Notebook: minibinder candidates against a MarR family transcriptional regulator

The target was a MarR family transcriptional regulator from Bradyrhizobium.

Target sequence: MPPVGYKTLLSDETVQAAKALRLALEPFVKENPTIPVSYIISFLAVAEKEGMPVSTYANEVGIVKAVMTRHLLDLGERDRRGNEGMKLVERKQDRQDLRIIRTFISEKGAALMSKVRHAWENGVRMASVNDVNCMGQQLSWRAEKLND

Starting binder sequence: GPEDFTPLEWEIWEDYEDLKRIFPAEPIEAMIARRGKPLEEMTAEEFIDFMWDFVDFLEENGLMNPPLEDLEESEEGEEYRRRIGAEILALLQ

Predicted structure:
């Protein structure tokens, strides 16, 4: 409930969307409490389309290719300095052109995305209980029906 | 040499070539000069460290977004590259 005597700007639906997003981000923060948002965005780009070269993800996110290379290394087995990475993605050489490296979601990354999906669905469900009876897919993190 | 590059070294070399398409030569040369030796005298490890320093600089200063693709070959794209190059050189001073 808002403080007495104050008008707040966000609708109840927008407040619930904020809650769903906060809950969906928690699994990333548990893996790395200081994870930059840009790394979360890069990881999600891989999750949307596994097995692509770095340039694909850099173009999708709209960042310099060298920056994406750093993100994918840090998200992988070994970070850019050779230390232990986050192990959320796996980088594999292309079978036909060994100079090309393709990025996939690791088993750990898949488990993390399962937690993200469930957290998002729970947050959306609490926001839209009355509207959800015939629309099972609105619990998806893509929640286009709720966001539009 | 280049024929002996690991896959990572090839990837980072391609990233360097990509930087040269985005930024004018002067800022890149200034970043190289801060390493105290020319690029051709660097070991692969020194080159990779240079590249990570450059990437850190770009992110720390909000310079990590390239120009829009439809502007790359335009007069507007050239002006963007000139402005971002001048910004880099000013920040290095």

Every effect on binding described here was computed by a structure prediction model, as were the structures themselves; none of it was measured at the bench.

The first candidate carried Val55→Ser, with the starting design as the reference. Position 55 lies on the binder's third helix. The valine there rested against Ala66, Val67 and Arg70 of the target, a contact made entirely through its greasy side chain. The replacement is predicted to be helpful, and the serine version became the reference. Ser55 still sat against target Ala66 and Val67, but it now hydrogen-bonded to target Arg70 twice over, once through its backbone and once through its side chain. Nearby, binder Trp52 reached target Thr69, Asp56 lay against Arg70 and Leu58 met Val64, while Glu14 lost its salt bridge with target Lys65 and Glu59 lost its packing on Val67. The likely reason for the gain is polarity: a serine side chain can hydrogen-bond to an arginine, and a valine side chain cannot.

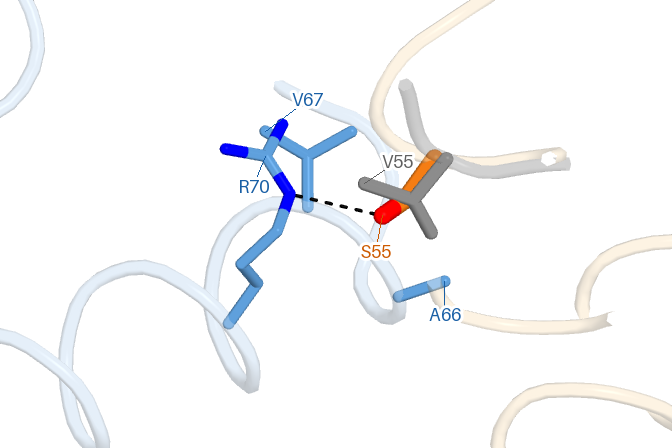
Close-up of Val55→Ser, with the old side chain in gray, the new one in orange and target residues Ala66, Val67 and Arg70 in blue. Each close-up shows one of several predicted models, with close polar atoms joined by dashes; only those that persist from model to model count as bonds in the text.

The next candidate was Trp52→Phe, also on the third helix. In the reference, Trp52 covered target Thr69, Arg70, Leu73 and Arg80, and its side chain hydrogen-bonded to the backbone of Arg80. By the model, the phenylalanine version was neither more nor less likely to bind, so the reference stood. Phe52 kept only Leu73 and Arg80 and made no hydrogen bond. Elsewhere, binder Asp53 formed a salt bridge with target Arg81, and Asp15 lost its own with Lys65. Phenylalanine is smaller and cannot hydrogen-bond through its side chain, which fits the shorter contact list; the new salt bridge may have helped to make up for it.

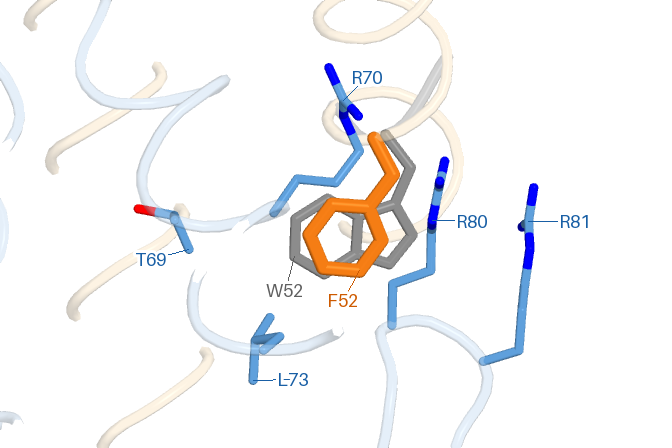
Close-up of Trp52→Phe with target residues Thr69, Arg70, Leu73, Arg80 and Arg81.

Leu8→Phe came next, on the binder's first helix, where the leucine packed against target Leu73 and nothing else. The replacement is predicted to be harmless, with no real change in computed binding, and it was not carried forward. Phe8 touched the same Leu73, and the neighboring Pro7 let go of target Ile101. The larger aromatic ring found no additional partner, which probably explains why the added bulk brought no benefit.

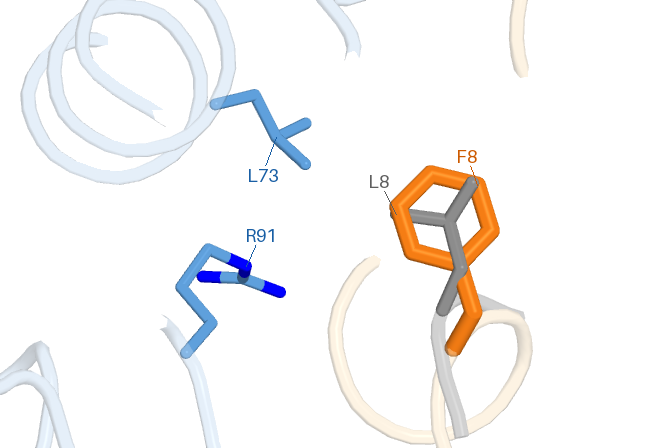
Close-up of Leu8→Phe with target residues Leu73 and Arg91.

Glu59→Arg reversed a charge on the third helix. Glu59 had formed a salt bridge with target Arg70 and hydrogen bonds with Ser38 and His71. This candidate is predicted to bind worse, and the glutamate stayed. Arg59 made only faint contact with target Ser38, Tyr39 and His71. Around it, Trp52 gave up Thr69 and its hydrogen bond to the backbone of Arg80, picking up Asp79 instead; Ser55 hydrogen-bonded to the backbone of Ala66 but no longer packed on that residue; and Glu11 met Val54. The plainest inference is electrostatic: an arginine cannot form a salt bridge with target Arg70, and the two positive charges would tend to repel.

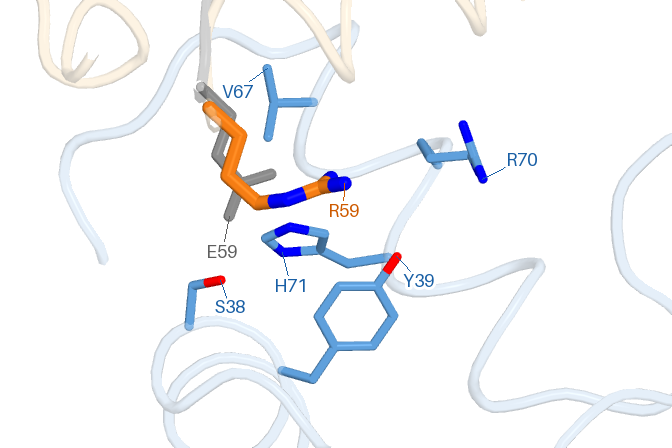
Close-up of Glu59→Arg with target residues Ser38, Tyr39, Val67, Arg70 and His71.

Met64→Leu moved to the loop after the third helix. Met64 lay on target Ile63 and Val67, and its backbone shared a hydrogen bond with the backbone of Val64. Computed binding went down, so methionine was kept. Leu64 held on to Ile63 and Val67, but the backbone hydrogen bond was gone. So were the contacts of binder Phe23 and Leu58 with target Val64, and the hydrogen bond from Asn65 to the backbone of Gly62. Losing that set of loop contacts may account for the drop, though this candidate alone cannot say which of them mattered.

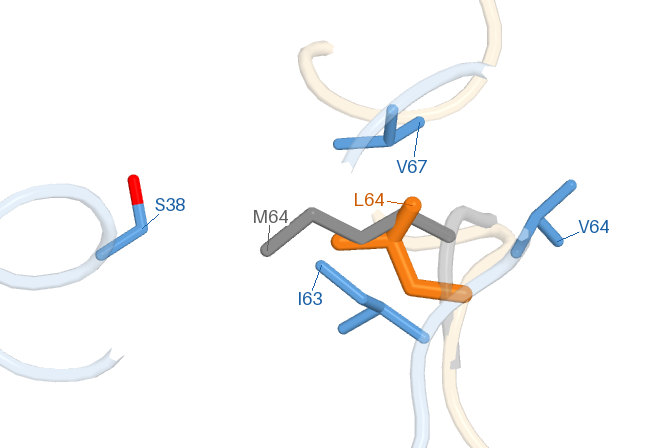
Close-up of Met64→Leu with target residues Ser38, Ile63, Val64 and Val67.

Pro66→Val was tried two residues further along the same loop. The proline touched target Val64 and little else. With valine in its place the candidate is predicted to bind better, and it became the new reference, now carrying both Ser55 and Val66. Val66 packed on target Ile63 as well as Val64, and its backbone paired with that of Gly62 through a hydrogen bond. The hydrogen bond from Asn65 to the backbone of Gly62 disappeared in exchange. Valine leaves the backbone freer to hydrogen-bond than proline does, while still offering a greasy side chain to two greasy neighbors; together these probably explain the gain.

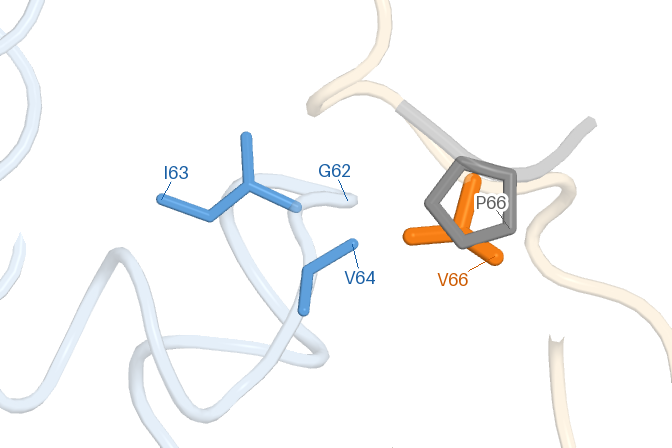
Close-up of Pro66→Val with target residues Gly62, Ile63 and Val64.

Glu11→Asn returned to the first helix. Glu11 packed on target Val54 and Thr69 and formed a salt bridge with Arg91. Despite the loss of a charge, the replacement is predicted to be harmless, and the reference was unchanged. Asn11 hydrogen-bonded to target Thr69 but made no salt bridge. That new polar contact may have offset the lost one.

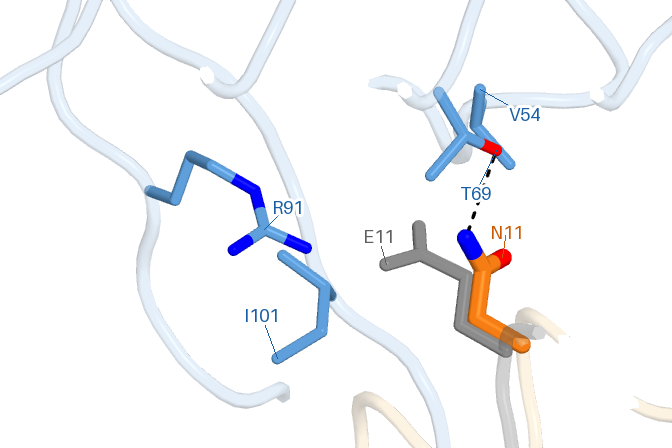
Close-up of Glu11→Asn with target residues Val54, Thr69, Arg91 and Ile101.

Leu8→Gly revisited position 8, this time removing the side chain altogether. In the current reference Leu8 made only slight contact with target Leu73, Arg91 and Ile101. The model saw no meaningful difference in binding, and the leucine remained. Gly8 was left with a trace of contact to Ile101, while Trp52 packed on target Arg81 and Asp53 formed a salt bridge with it. Since the leucine had been doing so little, there was probably little to lose.

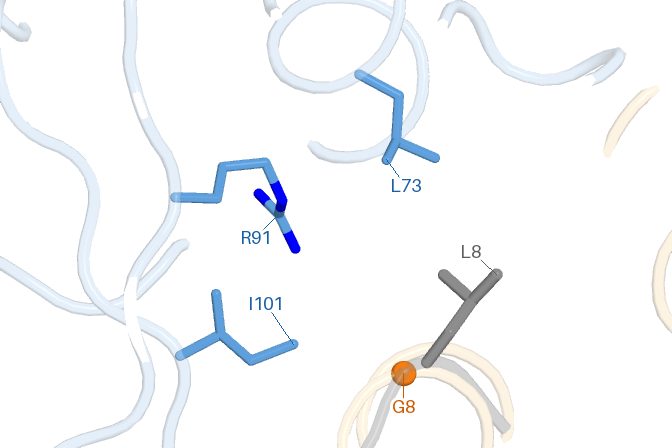
Close-up of Leu8→Gly with target residues Leu73, Arg91 and Ile101.

Ser55→Pro tested the first replaced position again. Ser55 was packing on target Ala66 and Val67 and holding Arg70 with hydrogen bonds from both its backbone and its side chain. Proline there is predicted to be harmful, and serine was retained. Pro55 kept Ala66 and Val67 but lost both hydrogen bonds to Arg70. Trp52 also let go of Thr69 and Arg70, although Leu8 gained packing on Leu73. Proline has no polar side chain and tends to disturb a helix, so the loss of the Arg70 contacts is a reasonable explanation.

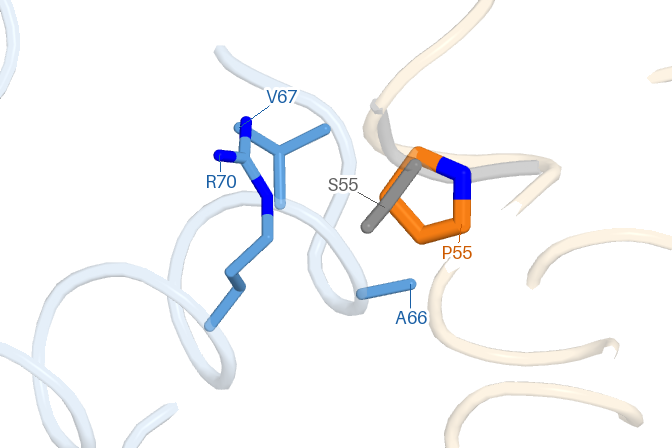
Close-up of Ser55→Pro with target residues Ala66, Val67 and Arg70.

Glu14→Lys reversed another charge, on the first helix, where Glu14 formed a salt bridge with target Lys65. Here computed binding neither rose nor fell appreciably, and the glutamate stayed in the reference. Lys14 had only a glancing contact with target Arg99. Binder Asp15 still held Lys65 through its own salt bridge, which may be why losing this one cost so little.

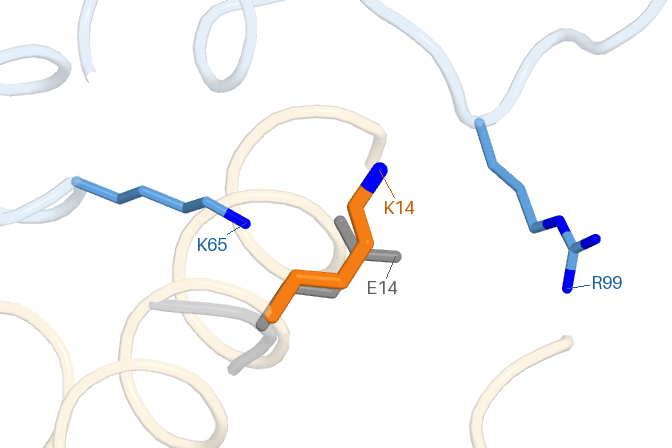
Close-up of Glu14→Lys with target residues Lys65 and Arg99.

Asp49→Gly took away a charged side chain near the start of the interface on the third helix, where Asp49 had a salt bridge with target Arg81 as its only contact. The model rated the candidate level with the reference, which was kept. Gly49 made no lasting contact with the target. A lone salt bridge between charges that water can also satisfy is often worth little, and that may be the case here.

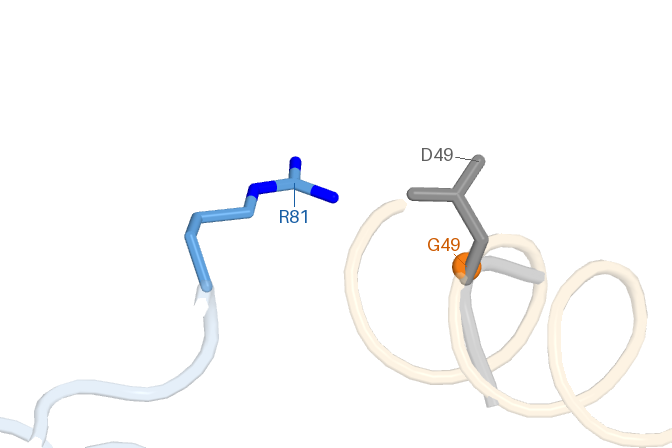
Close-up of Asp49→Gly with target residue Arg81.

Met64→Leu was tried again, now alongside Val66. As before, Met64 packed on target Ile63 and Val67 and shared a backbone hydrogen bond with Val64. The leucine candidate is again less likely to bind, by the model, and methionine was kept. This time Leu64 preserved every one of those contacts, the backbone hydrogen bond included. The contacts therefore do not explain the result, and a broken hydrogen bond cannot be the whole story of the earlier attempt either.

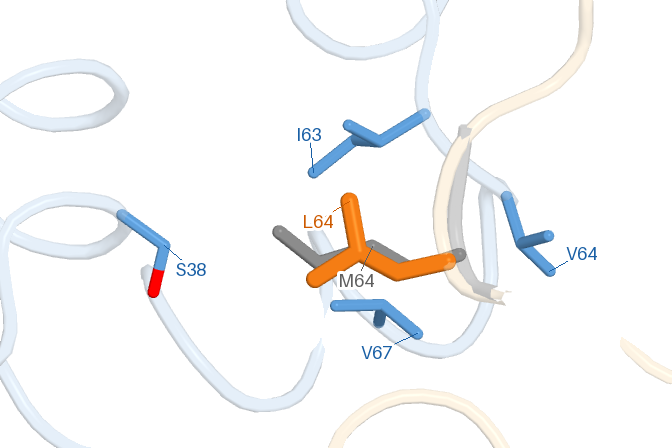
Close-up of Met64→Leu, in the reference carrying Val66, with target residues Ser38, Ile63, Val64 and Val67.

Ser55→Val put the original residue back at position 55 while leaving Val66 in place. It gave up the serine's two hydrogen bonds to target Arg70 in return for a greasy side chain. Computed binding went down, so serine stayed. Val55 packed on target Ala66, Val67 and Arg70. Leu8 regained Leu73 and Glu59 regained Val67, but Trp52 lost Thr69, Asp56 lost its packing on Arg70, and Glu59 lost its hydrogen bond to Ser38. More greasy packing evidently did not compensate, which again suggests that polar contact with Arg70 is what this position supplies.

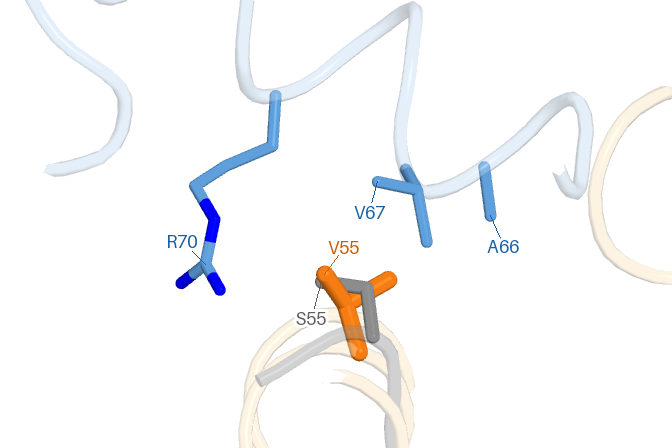
Close-up of Ser55→Val with target residues Ala66, Val67 and Arg70.

Asp56→Tyr exchanged a small acid on the third helix for a large aromatic. Asp56 packed on target Arg70 and formed salt bridges with both Arg70 and Arg80. The replacement is predicted to be harmless, and the reference did not change. Tyr56 still packed on Arg70, without any salt bridge. Binder Asp49 took up a salt bridge with Arg80, while Trp52 lost Thr69 and its hydrogen bond to the backbone of Arg80. An aromatic ring can lie comfortably against an arginine, and with Asp49 supplying a charge nearby, that may have balanced the loss.

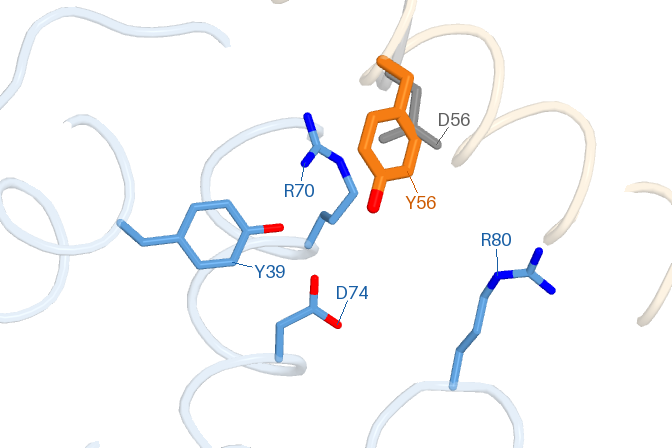
Close-up of Asp56→Tyr with target residues Tyr39, Arg70, Asp74 and Arg80.

Met64→Trp went for bulk at the loop position where methionine touched target Ile63 and Val67 and its backbone bonded to that of Val64. The tryptophan candidate is predicted to bind worse, and methionine held its place. Trp64 kept all of those contacts and even added Ser38, so the contact list gives no reason for the decline. One possibility is that methionine's slim, flexible chain suits the site better than either a branched leucine or a bulky, rigid tryptophan.

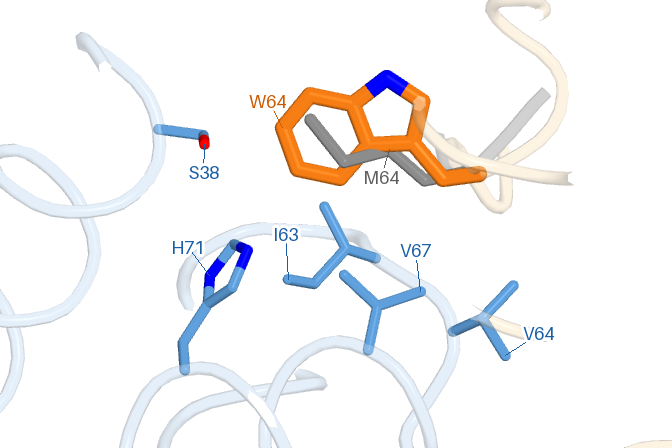
Close-up of Met64→Trp with target residues Ser38, Ile63, Val64, Val67 and His71.

Glu59→Asn removed the charge at position 59 without reversing it. Glu59 was again joined to target Arg70 by a salt bridge and to Ser38 and His71 by hydrogen bonds. Computed binding fell sharply, and the glutamate was kept. Asn59 only grazed target Val67, Arg70 and His71. The damage spread: Ser55 lost both of its hydrogen bonds to Arg70, and Asp56 lost its packing there, while Glu11 gained Ile101. Asparagine is shorter and neutral, so it cannot replace the salt bridge, which is probably a large part of the loss.

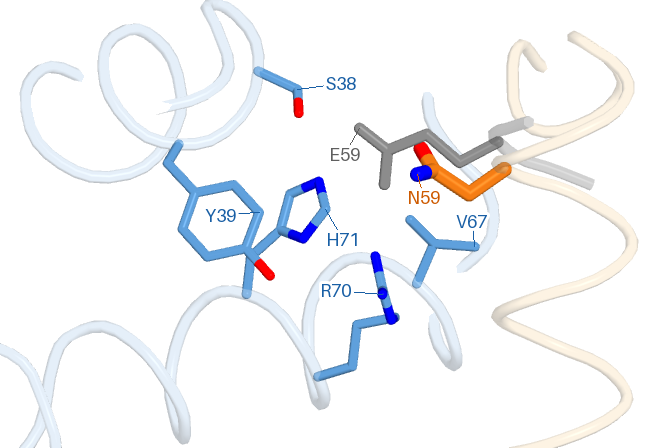
Close-up of Glu59→Asn with target residues Ser38, Tyr39, Val67, Arg70 and His71.

The best design overall was the reference carrying Val55→Ser plus Pro66→Val, which is predicted to bind far better than the starting design.

Best design sequence: GPEDFTPLEWEIWEDYEDLKRIFPAEPIEAMIARRGKPLEEMTAEEFIDFMWDFSDFLEENGLMNVPLEDLEESEEGEEYRRRIGAEILALLQ

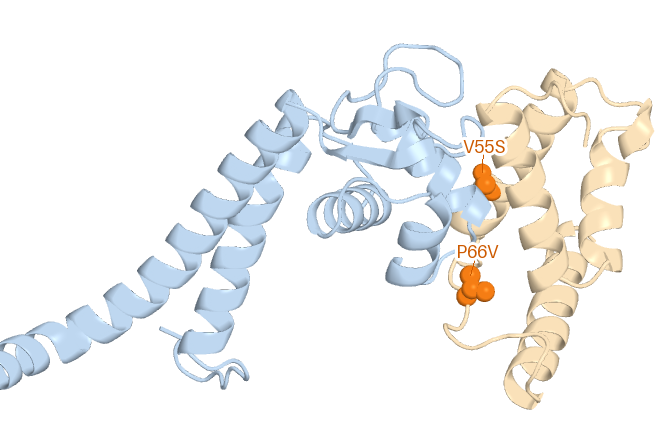
The whole complex of the best design, with the target in pale blue, the binder in pale orange and the side chains that differ from the start as orange spheres.

Taken together, the predictions favor a binder that treats target Arg70 as a polar anchor. Position 59 should carry a glutamate, able to pair with Arg70 and hydrogen-bond to Ser38 and His71; both a positive and a neutral replacement were predicted to do harm. Position 55 favors a small polar residue such as serine, and both valine and proline scored below it. In the loop, position 66 favors valine over proline, next to target Ile63 and Val64 and with its backbone paired to Gly62. Position 64 favors methionine over leucine or tryptophan, for reasons the contacts leave open.

Other positions look more forgiving. Leucine, phenylalanine and glycine were about equal at position 8, and single replacements at 11, 14, 49, 52 and 56 changed little, even where a salt bridge was lost. Those results came one at a time, so they do not show that several such contacts could be given up together. What the predictions advise against is removing the negative charge at 59, putting proline or a purely greasy side chain at 55, and assuming that more bulk or more contacts must mean stronger binding.